# Edits to a nanobody against a Flavobacterium nuclear transport factor 2 family protein

## The starting design

The starting design was a 123-residue nanobody (VHH) directed at a nuclear transport factor 2 family protein from Flavobacterium.

Target sequence, possibly one domain of the protein: MKNIIIVFVLLTSAISTAQDKYPQSQKELKEKIIALDSKAFEMYNTCNLEQFSTFFTEDLEFYHDKAGYSKGLDKLIESMRNYICNDLNKKVLRKPLTNTFKVYPLEGYGAILTGEHEFYMVENNSEKKTGTAKFTHVWLLIDGTWKMSRILSYDHKATE

Starting nanobody sequence: QVQLQESGGGLVQAGGSLRLSCAASGRTNSIAAMGWFRQAPGKEREFVTAIVWPSGVTNYADSVKGRFTISRDNAKNTAYLQMNSLKPEDTAVYYCAGGNWYFLGNEDYYNYWGQGTQVTVSS

In silico complex, binder last:
């Protein structure tokens, strides 16, 4: 008598489909990163600081050519609360120039997004362009979740 | 609510120096940058300089670089503008402004304004 103990390895992958894998093509990577930028800056534009904070690493570094350097997600969020999202009658909007966006792989673990964006002031239901800047963002894939770890904001030019 | 009060304006000979002060009172934690703008008779108000309050980073209009220095005293919530090598074209009303560091040369980012102080540079 053959005693075949068939251990059915139940596929116990309670597969969380919430975890991202690194994209297999440049096209997929670019689409992913641009979608992340759009989602993150929708939270920025609506001053949803709780949801905005979920797009960043805790040890995030921020480099600004006019305002200087800061480290920590708490510093970024406090700065937004105190200086950007503190007036219900006067809002700052970021609008990307997506035709300038370039995505460079950090093979298997991240991406670099470069581009240009415009900033607007909304006051009295009227929107006015206030300037342009260049940016570089470092996105990391950490435990299946994409997070921005570095914000570089530079070449700020005020609208005349 | 924030109040800004300039002081230190006056009459000075060309090549001379003057120091302006801008004292902030009220809810000063809502100010990320303090700056100086100036308006000569018949001209648009123009950016002179600003200091980013948390970092201490300074920015200058090209016309004043090397002659003007902005500084701050955090304990007094006061910004200072040291104006050296003054020229007749520096004659203007100087306004202190408090606001946001986003675009330091754009008046729309400054929510609080002083009353202005006259600087007159005689030849």
């Amino acid at each position: 008598m053959k005693n075949i103990i068939i251990v059915f390895v139940l596929l116990t992958s309670a597969i969380s489909t919430a975890q991202d894998k690194y994209p297999q093509s440049q096209k997929e990577l670019k689409e992913k990163i641009i979608a992340l930028d759009s989602k993150a800056f929708e939270m920025y534009n609506t001053c949803n600081l709780e949801q905005f904070s979920t797009f960043f690493t805790e040890d995030l570094e921020f480099y600004h050519d006019k305002a200087g350097y800061s480290k920590g997600l708490d510093k970024l969020i406090e700065s937004m609360r105190n200086y950007i999202c503190n007036d219900l009658n006067k809002k700052v909007l970021r609008k990307p120039l997506t035709n300038t966006f370039k995505v460079y792989p950090l093979e298997g673990y991240g991406a670099i997004l470069t581009g240009e964006h415009e900033f607007y002031m909304v006051e009295n239901n009227s929107e006015k362009k206030t300037g342009t800047a260049k940016f570089t963002h470092v996105w990391l894939l950490i435990d299946g979740t994409w997070k921005m770890s570095r914000i570089l904001s530079y070449d700020h030019k005020a609208t005349e | 609510q924030v109040q800004l009060q300039e002081s230190g304006g006056g009459l000075v000979q060309a090549g001379g120096s003057l120091r302006l002060s801008c004292a902030a009172s009220g809810r000063t934690n809502s100010i990320a940058a303090m700056g100086w703008f100036r308006q000569a008779p018949g001209k648009e108000r123009e950016f002179v300089t600003a200091i980013v309050w948390p970092s201490g980073v300074t920015n200058y209009a090209d016309s004043v670089k090397g002659r003007f220095t902005i500084s701050r005293d955090n304990a007094k919530n006061t910004a200072y503008l040291q104006m050296n090598s003054l020229k007749p074209e520096d004659t203007a009303v100087y306004y202190c402004a408090g606001g946001n560091w986003y675009f330091l040369g754009n008046e729309d980012y400054y929510n609080y304004w002083g009353q202005g102080t006259q600087v007159t540079v005689s030849s």

Every structure and binding outcome described here was computed, not measured. Residues are numbered sequentially along each chain, without an antibody numbering scheme.

The nanobody engaged the target mainly through CDR3, whose aromatic residues Trp101, Tyr102, Phe103 and Tyr109 lay largely against the target's strands. CDR2 sat beside target Lys66 and Ala67, while Ala32 of CDR1 touched Tyr83 on a target helix. Edited positions always belong to the nanobody, and each round was built on, and compared with, the best design so far.

## Round 1: Ala32Met and Val52Trp

Ala32Met in CDR1 and Val52Trp in CDR2 together ranked lower. Ala32 had rested on target Tyr83 and Val52 on target Ala67, but the variant could not be placed with confidence. Both edits added nonpolar bulk and may have crowded the interface, although their effects could not be separated.

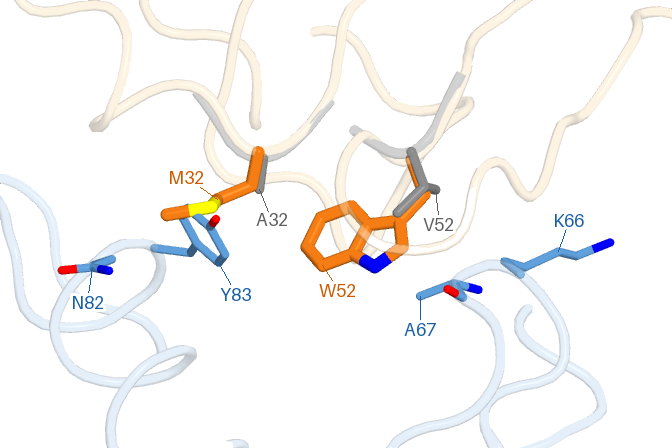
Val52Trp and Ala32Met, laid onto the earlier pose near target Lys66, Ala67, Asn82 and Tyr83, with old side chains gray, new ones orange and target residues blue. Only one of the repeated predictions is pictured each time, with dashes for its possible hydrogen bonds; some don't hold up in repeat predictions, and the text doesn't count them.

## Round 2: Ala32Val

The predicted effect of Ala32Val alone was negative. No reliable pose emerged to show what replaced alanine's contact with target Tyr83. A nonpolar side chain that branches next to the backbone may have fitted poorly against that ring.

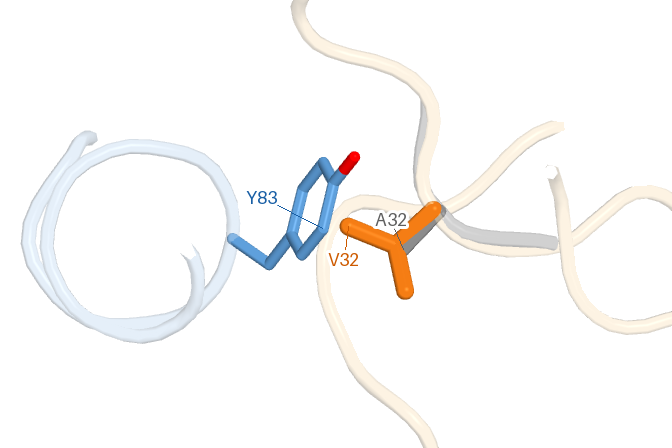
Ala32Val, superimposed on the earlier pose beside target Tyr83.

## Round 3: Phe103Leu

With Phe103Leu in CDR3, predicted affinity fell. The phenylalanine had covered target Phe119, Thr130 to Thr132 and His156 to Ala158, whereas the variant's placement was uncertain. Leucine is also hydrophobic, so the result suggested that this patch favored a broad, flat ring.

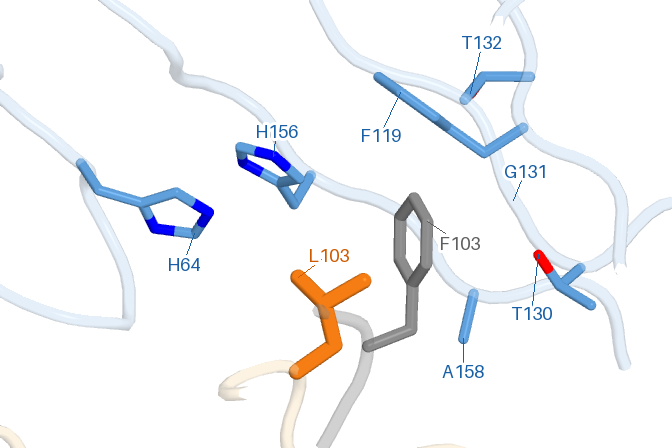
Phe103Leu, laid onto the earlier pose among target residues including Phe119, Thr130 and His156.

## Round 4: Ala32Ile and Val57Lys

The combination of Ala32Ile and Val57Lys was inferior by the score. Ala32 had contacted target Tyr83, and Val57 in CDR2 had contacted target Ala67; the new binding arrangement was unresolved. Isoleucine branches as valine does, and the lysine brought positive charge near target Lys66, so either could have contributed.

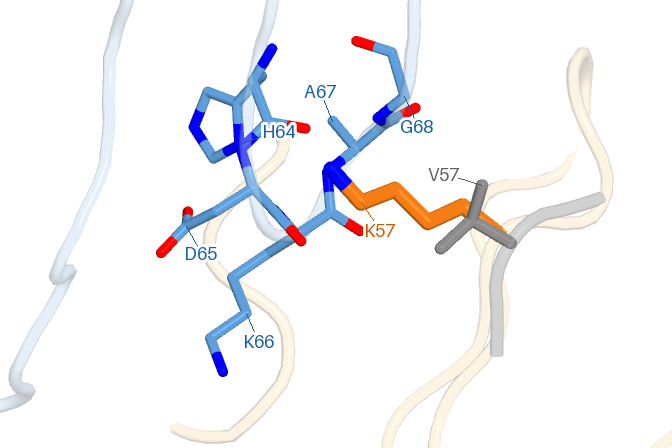
Val57Lys, superimposed on the earlier pose near target His64 to Gly68.

## Round 5: Ser30Ile and Tyr102Phe

With Ser30Ile and Tyr102Phe, predicted affinity rose, and both edits were carried forward. Ser30 in CDR1 had only grazed target Asn82, Tyr83 and Asn86, whereas isoleucine made a nonpolar contact with target Leu88. Lacking the hydroxyl, Phe102 gave up a hydrogen bond to target Tyr44 but stayed against Ile84, Val92 and Phe119. The added hydrophobic contact was a plausible cause, but neither edit was tested alone.

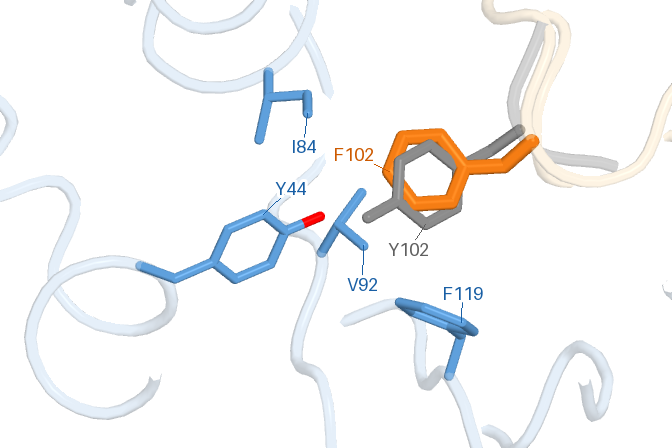
Tyr102Phe beside target Tyr44, Ile84, Val92 and Phe119.

## Round 6: Asn100Gln and Tyr112Thr

The CDR3 pair Asn100Gln and Tyr112Thr ranked lower. Glutamine preserved the hydrogen bond to the backbone of target Tyr83 and also lay against that residue, while nanobody Ile30 gained contact with target Asn86. The shorter Thr112, however, lost tyrosine's hydrogen bond to the backbone of target Leu88, which may have outweighed those gains.

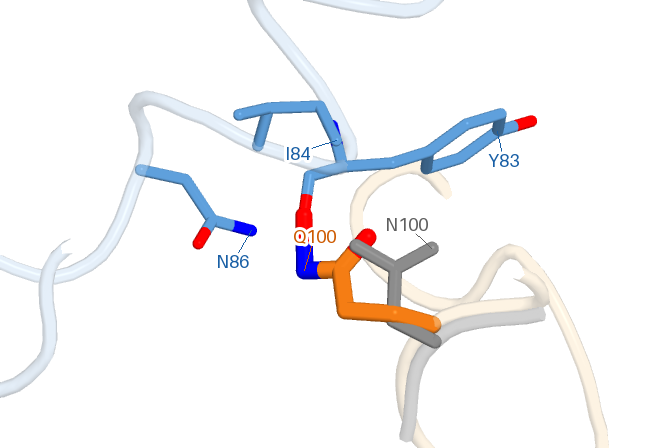
Asn100Gln near target Tyr83, Ile84 and Asn86.

## Round 7: Gly98Leu and Asn100Gly

Gly98Leu with Asn100Gly was superior by the score and became the best design so far. Position 98 in CDR3 had made no lasting contact, but leucine now leaned on the ring of target Tyr83. Gly100 gave up asparagine's hydrogen bond to that residue's backbone and scarcely reached it.

The surrounding contacts shifted too. In CDR1, Ile30 met target Tyr83, and Ile31 met target Ser70 and formed a backbone hydrogen bond to target Ser79. Nanobody Pro54 left Tyr83, Phe103 left target Thr132, and Asn106 lost its bond to the target Thr130 backbone.

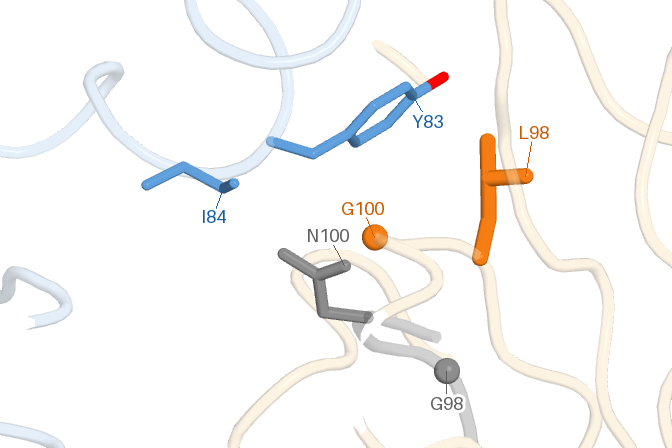
Asn100Gly and Gly98Leu beside target Tyr83 and Ile84.

## Round 8: Leu98Gly

The reversion Leu98Gly ranked far lower. Position 98 lost its hold on target Tyr83, and the CDR1 contacts gained in the previous round disappeared, although Phe103 returned to target Thr132. This single edit isolated the leucine's value with Gly100 present: it appeared both to cover the tyrosine and to help seat CDR1.

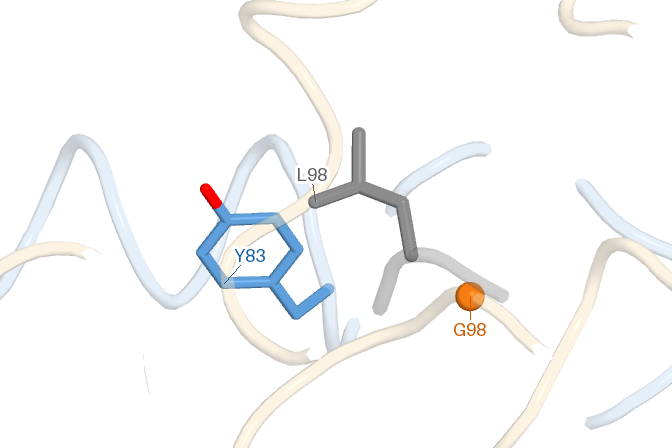
Leu98Gly beside target Tyr83.

## Round 9: Phe103Gln and Asn106Val

Predicted affinity fell with Phe103Gln and Asn106Val. Glutamine merely brushed target Phe119 and His156, leaving most of the ring's former patch uncovered. Val106 settled against target Thr130, which asparagine had hardly reached. Given the earlier leucine result, loss of the aromatic ring was the likelier cause.

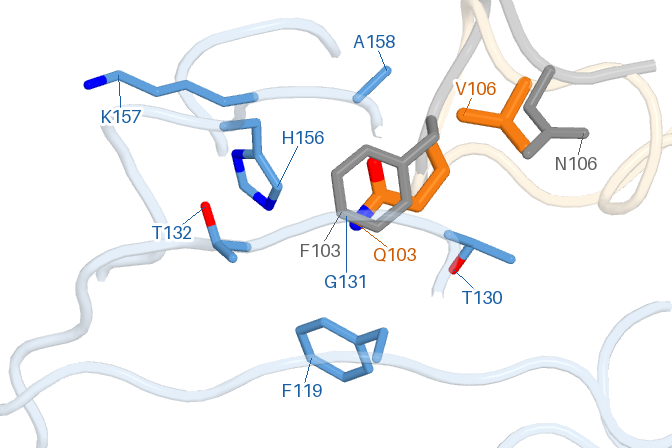
Phe103Gln and Asn106Val near target Phe119, Thr130 to Thr132 and His156 to Ala158.

## Round 10: Val52Pro and Leu104Arg

Val52Pro and Leu104Arg had a strongly negative predicted effect. Val52 had touched target Ala67 and Leu104 in CDR3 had touched target Lys66, but no dependable complex was obtained for the variant. Proline may have distorted CDR2, or arginine may have been repelled by the lysine.

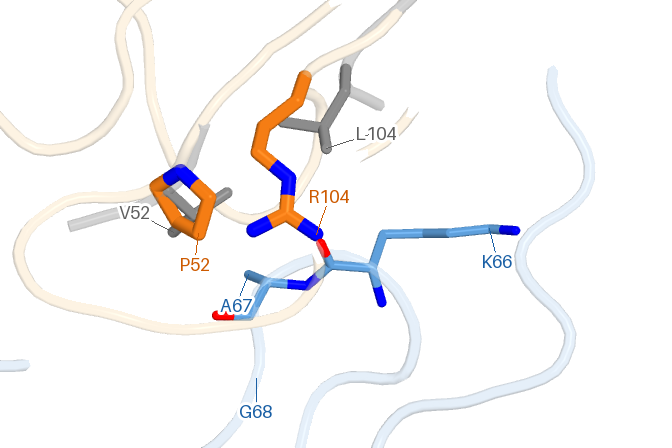
Leu104Arg and Val52Pro, laid onto the earlier pose near target Lys66, Ala67 and Gly68.

## Round 11: Ile31Gly and Leu98Ile

Ile31Gly with Leu98Ile ranked about the same and was not retained. Gly31 lost contact with target Ser70 but kept the backbone bond to target Ser79, which needs no side chain. Ile98 still covered target Tyr83. Nanobody Ile30 and Ser55 lost some packing, while CDR3 gained contacts with target His64, Thr130 and Thr132, so the changes may have balanced.

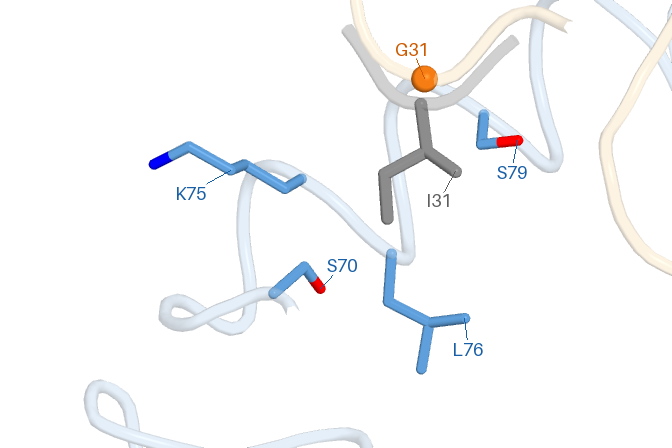
Ile31Gly near target Ser70, Lys75, Leu76 and Ser79.

## Round 12: Ala32Asp

Ala32Asp left predicted affinity essentially unchanged and was not adopted in this round. Aspartate kept the packing against target Tyr83 and added a hydrogen bond to it. Its neighbors Ile30 and Ile31 gained target Ser79 and Leu76, respectively, while Trp101 lost target Ala67. The cost of removing water from a carboxylate may have offset the new bond.

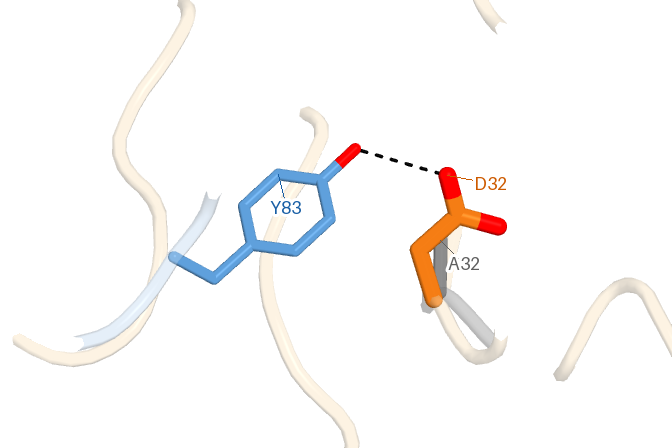
Ala32Asp beside target Tyr83.

## Round 13: Leu104Phe

The predicted effect of Leu104Phe was neutral, so leucine stayed. The ring kept the contact with target Lys66 and extended to Ala67, but that extra surface apparently added little.

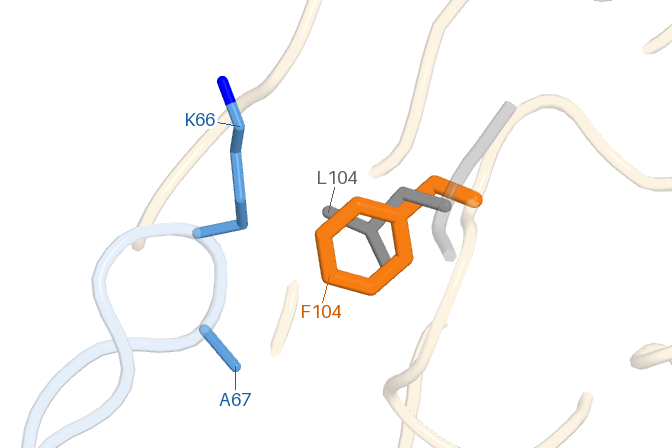
Leu104Phe beside target Lys66 and Ala67.

## Round 14: Phe103Glu and Asn111Val

The variant carrying Phe103Glu and Asn111Val was inferior by the score. Glutamate only skimmed target Thr130, Gly131 and Ala158, where the ring had packed broadly. Val111 in CDR3 touched target Tyr83 and Asn86 but could not reproduce asparagine's hydrogen bonds to the Tyr83 backbone and to Asn86. Nanobody Asn59 also lost its bond to the target Lys66 backbone. Either edit could have been costly.

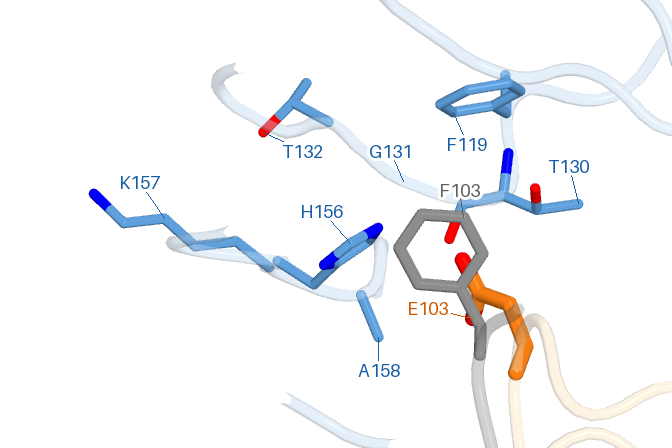
Phe103Glu near target Phe119, Thr130 to Thr132 and His156 to Ala158.

## Round 15: Val52Thr

Val52Thr had a positive predicted effect and was carried forward. Threonine, similar to valine in shape, kept the packing on target Ala67 and added a hydrogen bond to its backbone. Nanobody Ser55 lost its own bond to that backbone, and Trp101 lost contact with Ala67. Meanwhile Ile30, Ile31 and Pro54 gained target Ser79, Leu76 and Ser70, respectively. A hydroxyl placed without added bulk seemed to suit this backbone edge and may have improved the seating of both loops.

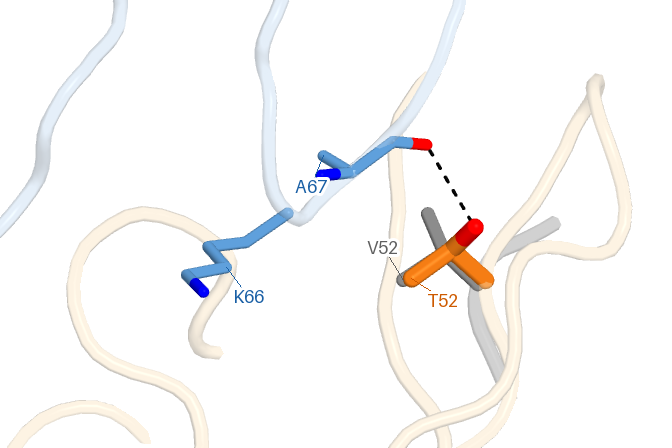
Val52Thr beside target Lys66 and Ala67.

## Round 16: Thr52Phe and Asn59Tyr

Thr52Phe and Asn59Tyr together lowered predicted affinity. Phe52 lay on target Lys66 and Ala67 but lacked the bond to the Ala67 backbone, and Tyr59 lost asparagine's bond to the Lys66 backbone. CDR1 also lost contacts with target Leu76, Ser79 and Tyr83. New contacts from nanobody Ser55, Trp101 and Asp108 evidently did not compensate, suggesting that small polar groups served CDR2 better than rings.

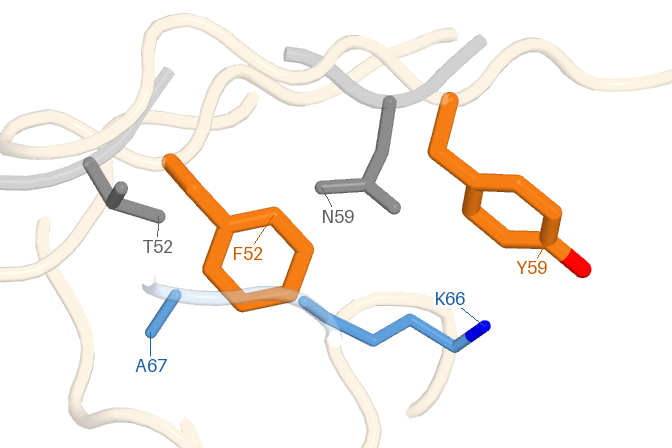
Thr52Phe and Asn59Tyr near target Lys66 and Ala67.

## Round 17: Ala32Asp and Phe102Glu

Ala32Asp combined with Phe102Glu ranked higher, and both were kept. Asp32 again added a hydrogen bond to target Tyr83. Glu102 exchanged the ring's packing on target Ile84 and Phe119 for hydrogen bonds to target His64 and His156, whose imidazole groups can donate to a carboxylate. Because Ala32Asp alone had been neutral, glutamate was the likelier source of the gain, although that earlier test preceded Val52Thr.

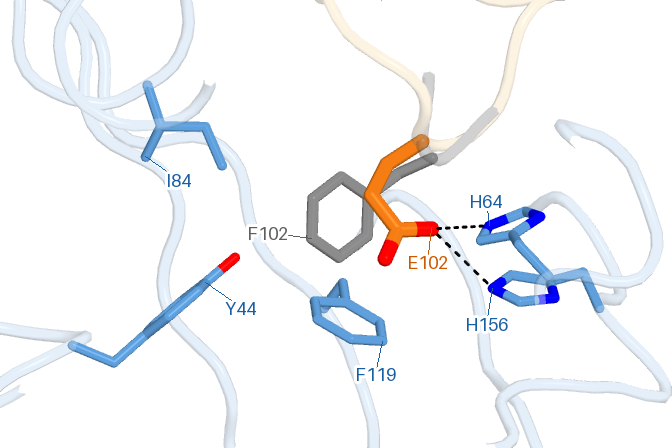
Phe102Glu among target Tyr44, His64, Ile84, Phe119 and His156.

## Round 18: Val57Ser and Glu102Phe

With Val57Ser and Glu102Phe, predicted affinity fell sharply. Serine made only marginal contact where valine had packed on target Lys66 and Ala67. Phe102 touched target Ile84, but both histidine bonds were gone. Nanobody Ser55 switched its backbone partner from target Tyr69 to Ala67, and Ile31 and Pro54 lost some packing. The result supported a role for Glu102, though the loss of Val57 could have shared responsibility.

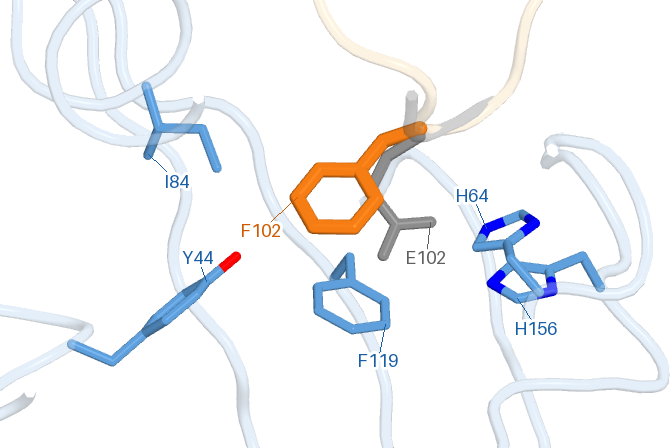
Glu102Phe among target Tyr44, His64, Ile84, Phe119 and His156.

## The final design

The best design overall came from round 17. It carried Ser30Ile, Ala32Asp, Val52Thr, Gly98Leu, Asn100Gly and Tyr102Glu, ranked far higher than the start, and had a confidently predicted interface.

Final nanobody sequence: QVQLQESGGGLVQAGGSLRLSCAASGRTNIIDAMGWFRQAPGKEREFVTAITWPSGVTNYADSVKGRFTISRDNAKNTAYLQMNSLKPEDTAVYYCALGGWEFLGNEDYYNYWGQGTQVTVSS

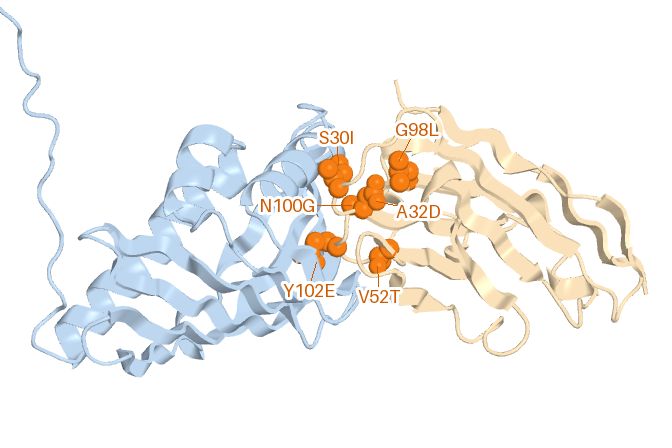
The whole final complex, with the target pale blue, the nanobody pale orange and the side chains that differ from the start as orange spheres.

## What the predictions favor against this target

At target Tyr83, the predictions favor an aliphatic side chain at nanobody position 98, the clearest single contribution. Leucine served there alongside Gly100, and isoleucine appeared tolerable. Nanobody Ile30, Asp32, Asn111 and Tyr112 completed the contacts around this tyrosine.

Across the strands and adjoining loop, they favor an aromatic ring at position 103, over target Phe119, Thr130 and His156. Position 102 appeared better served by a carboxylate reaching target His64 and His156 than by another ring. Trp101, Asp108 and Tyr109 supplied, respectively, nonpolar packing, a salt bridge to target Lys128 and a hydrogen bond to target Thr130, but were never varied.

Along target Lys66 and Ala67, they favor compact side chains: threonine at position 52 and, less certainly, asparagine at 59 for backbone hydrogen bonds and valine at 57 for packing.

The predictions argue against glycine at 98 alongside Gly100, non-aromatic residues at 103, and nonpolar residues larger than alanine at 32. Large rings or proline at 52 and added positive charge near target Lys66 also looked unfavorable, although these were tested only in paired edits.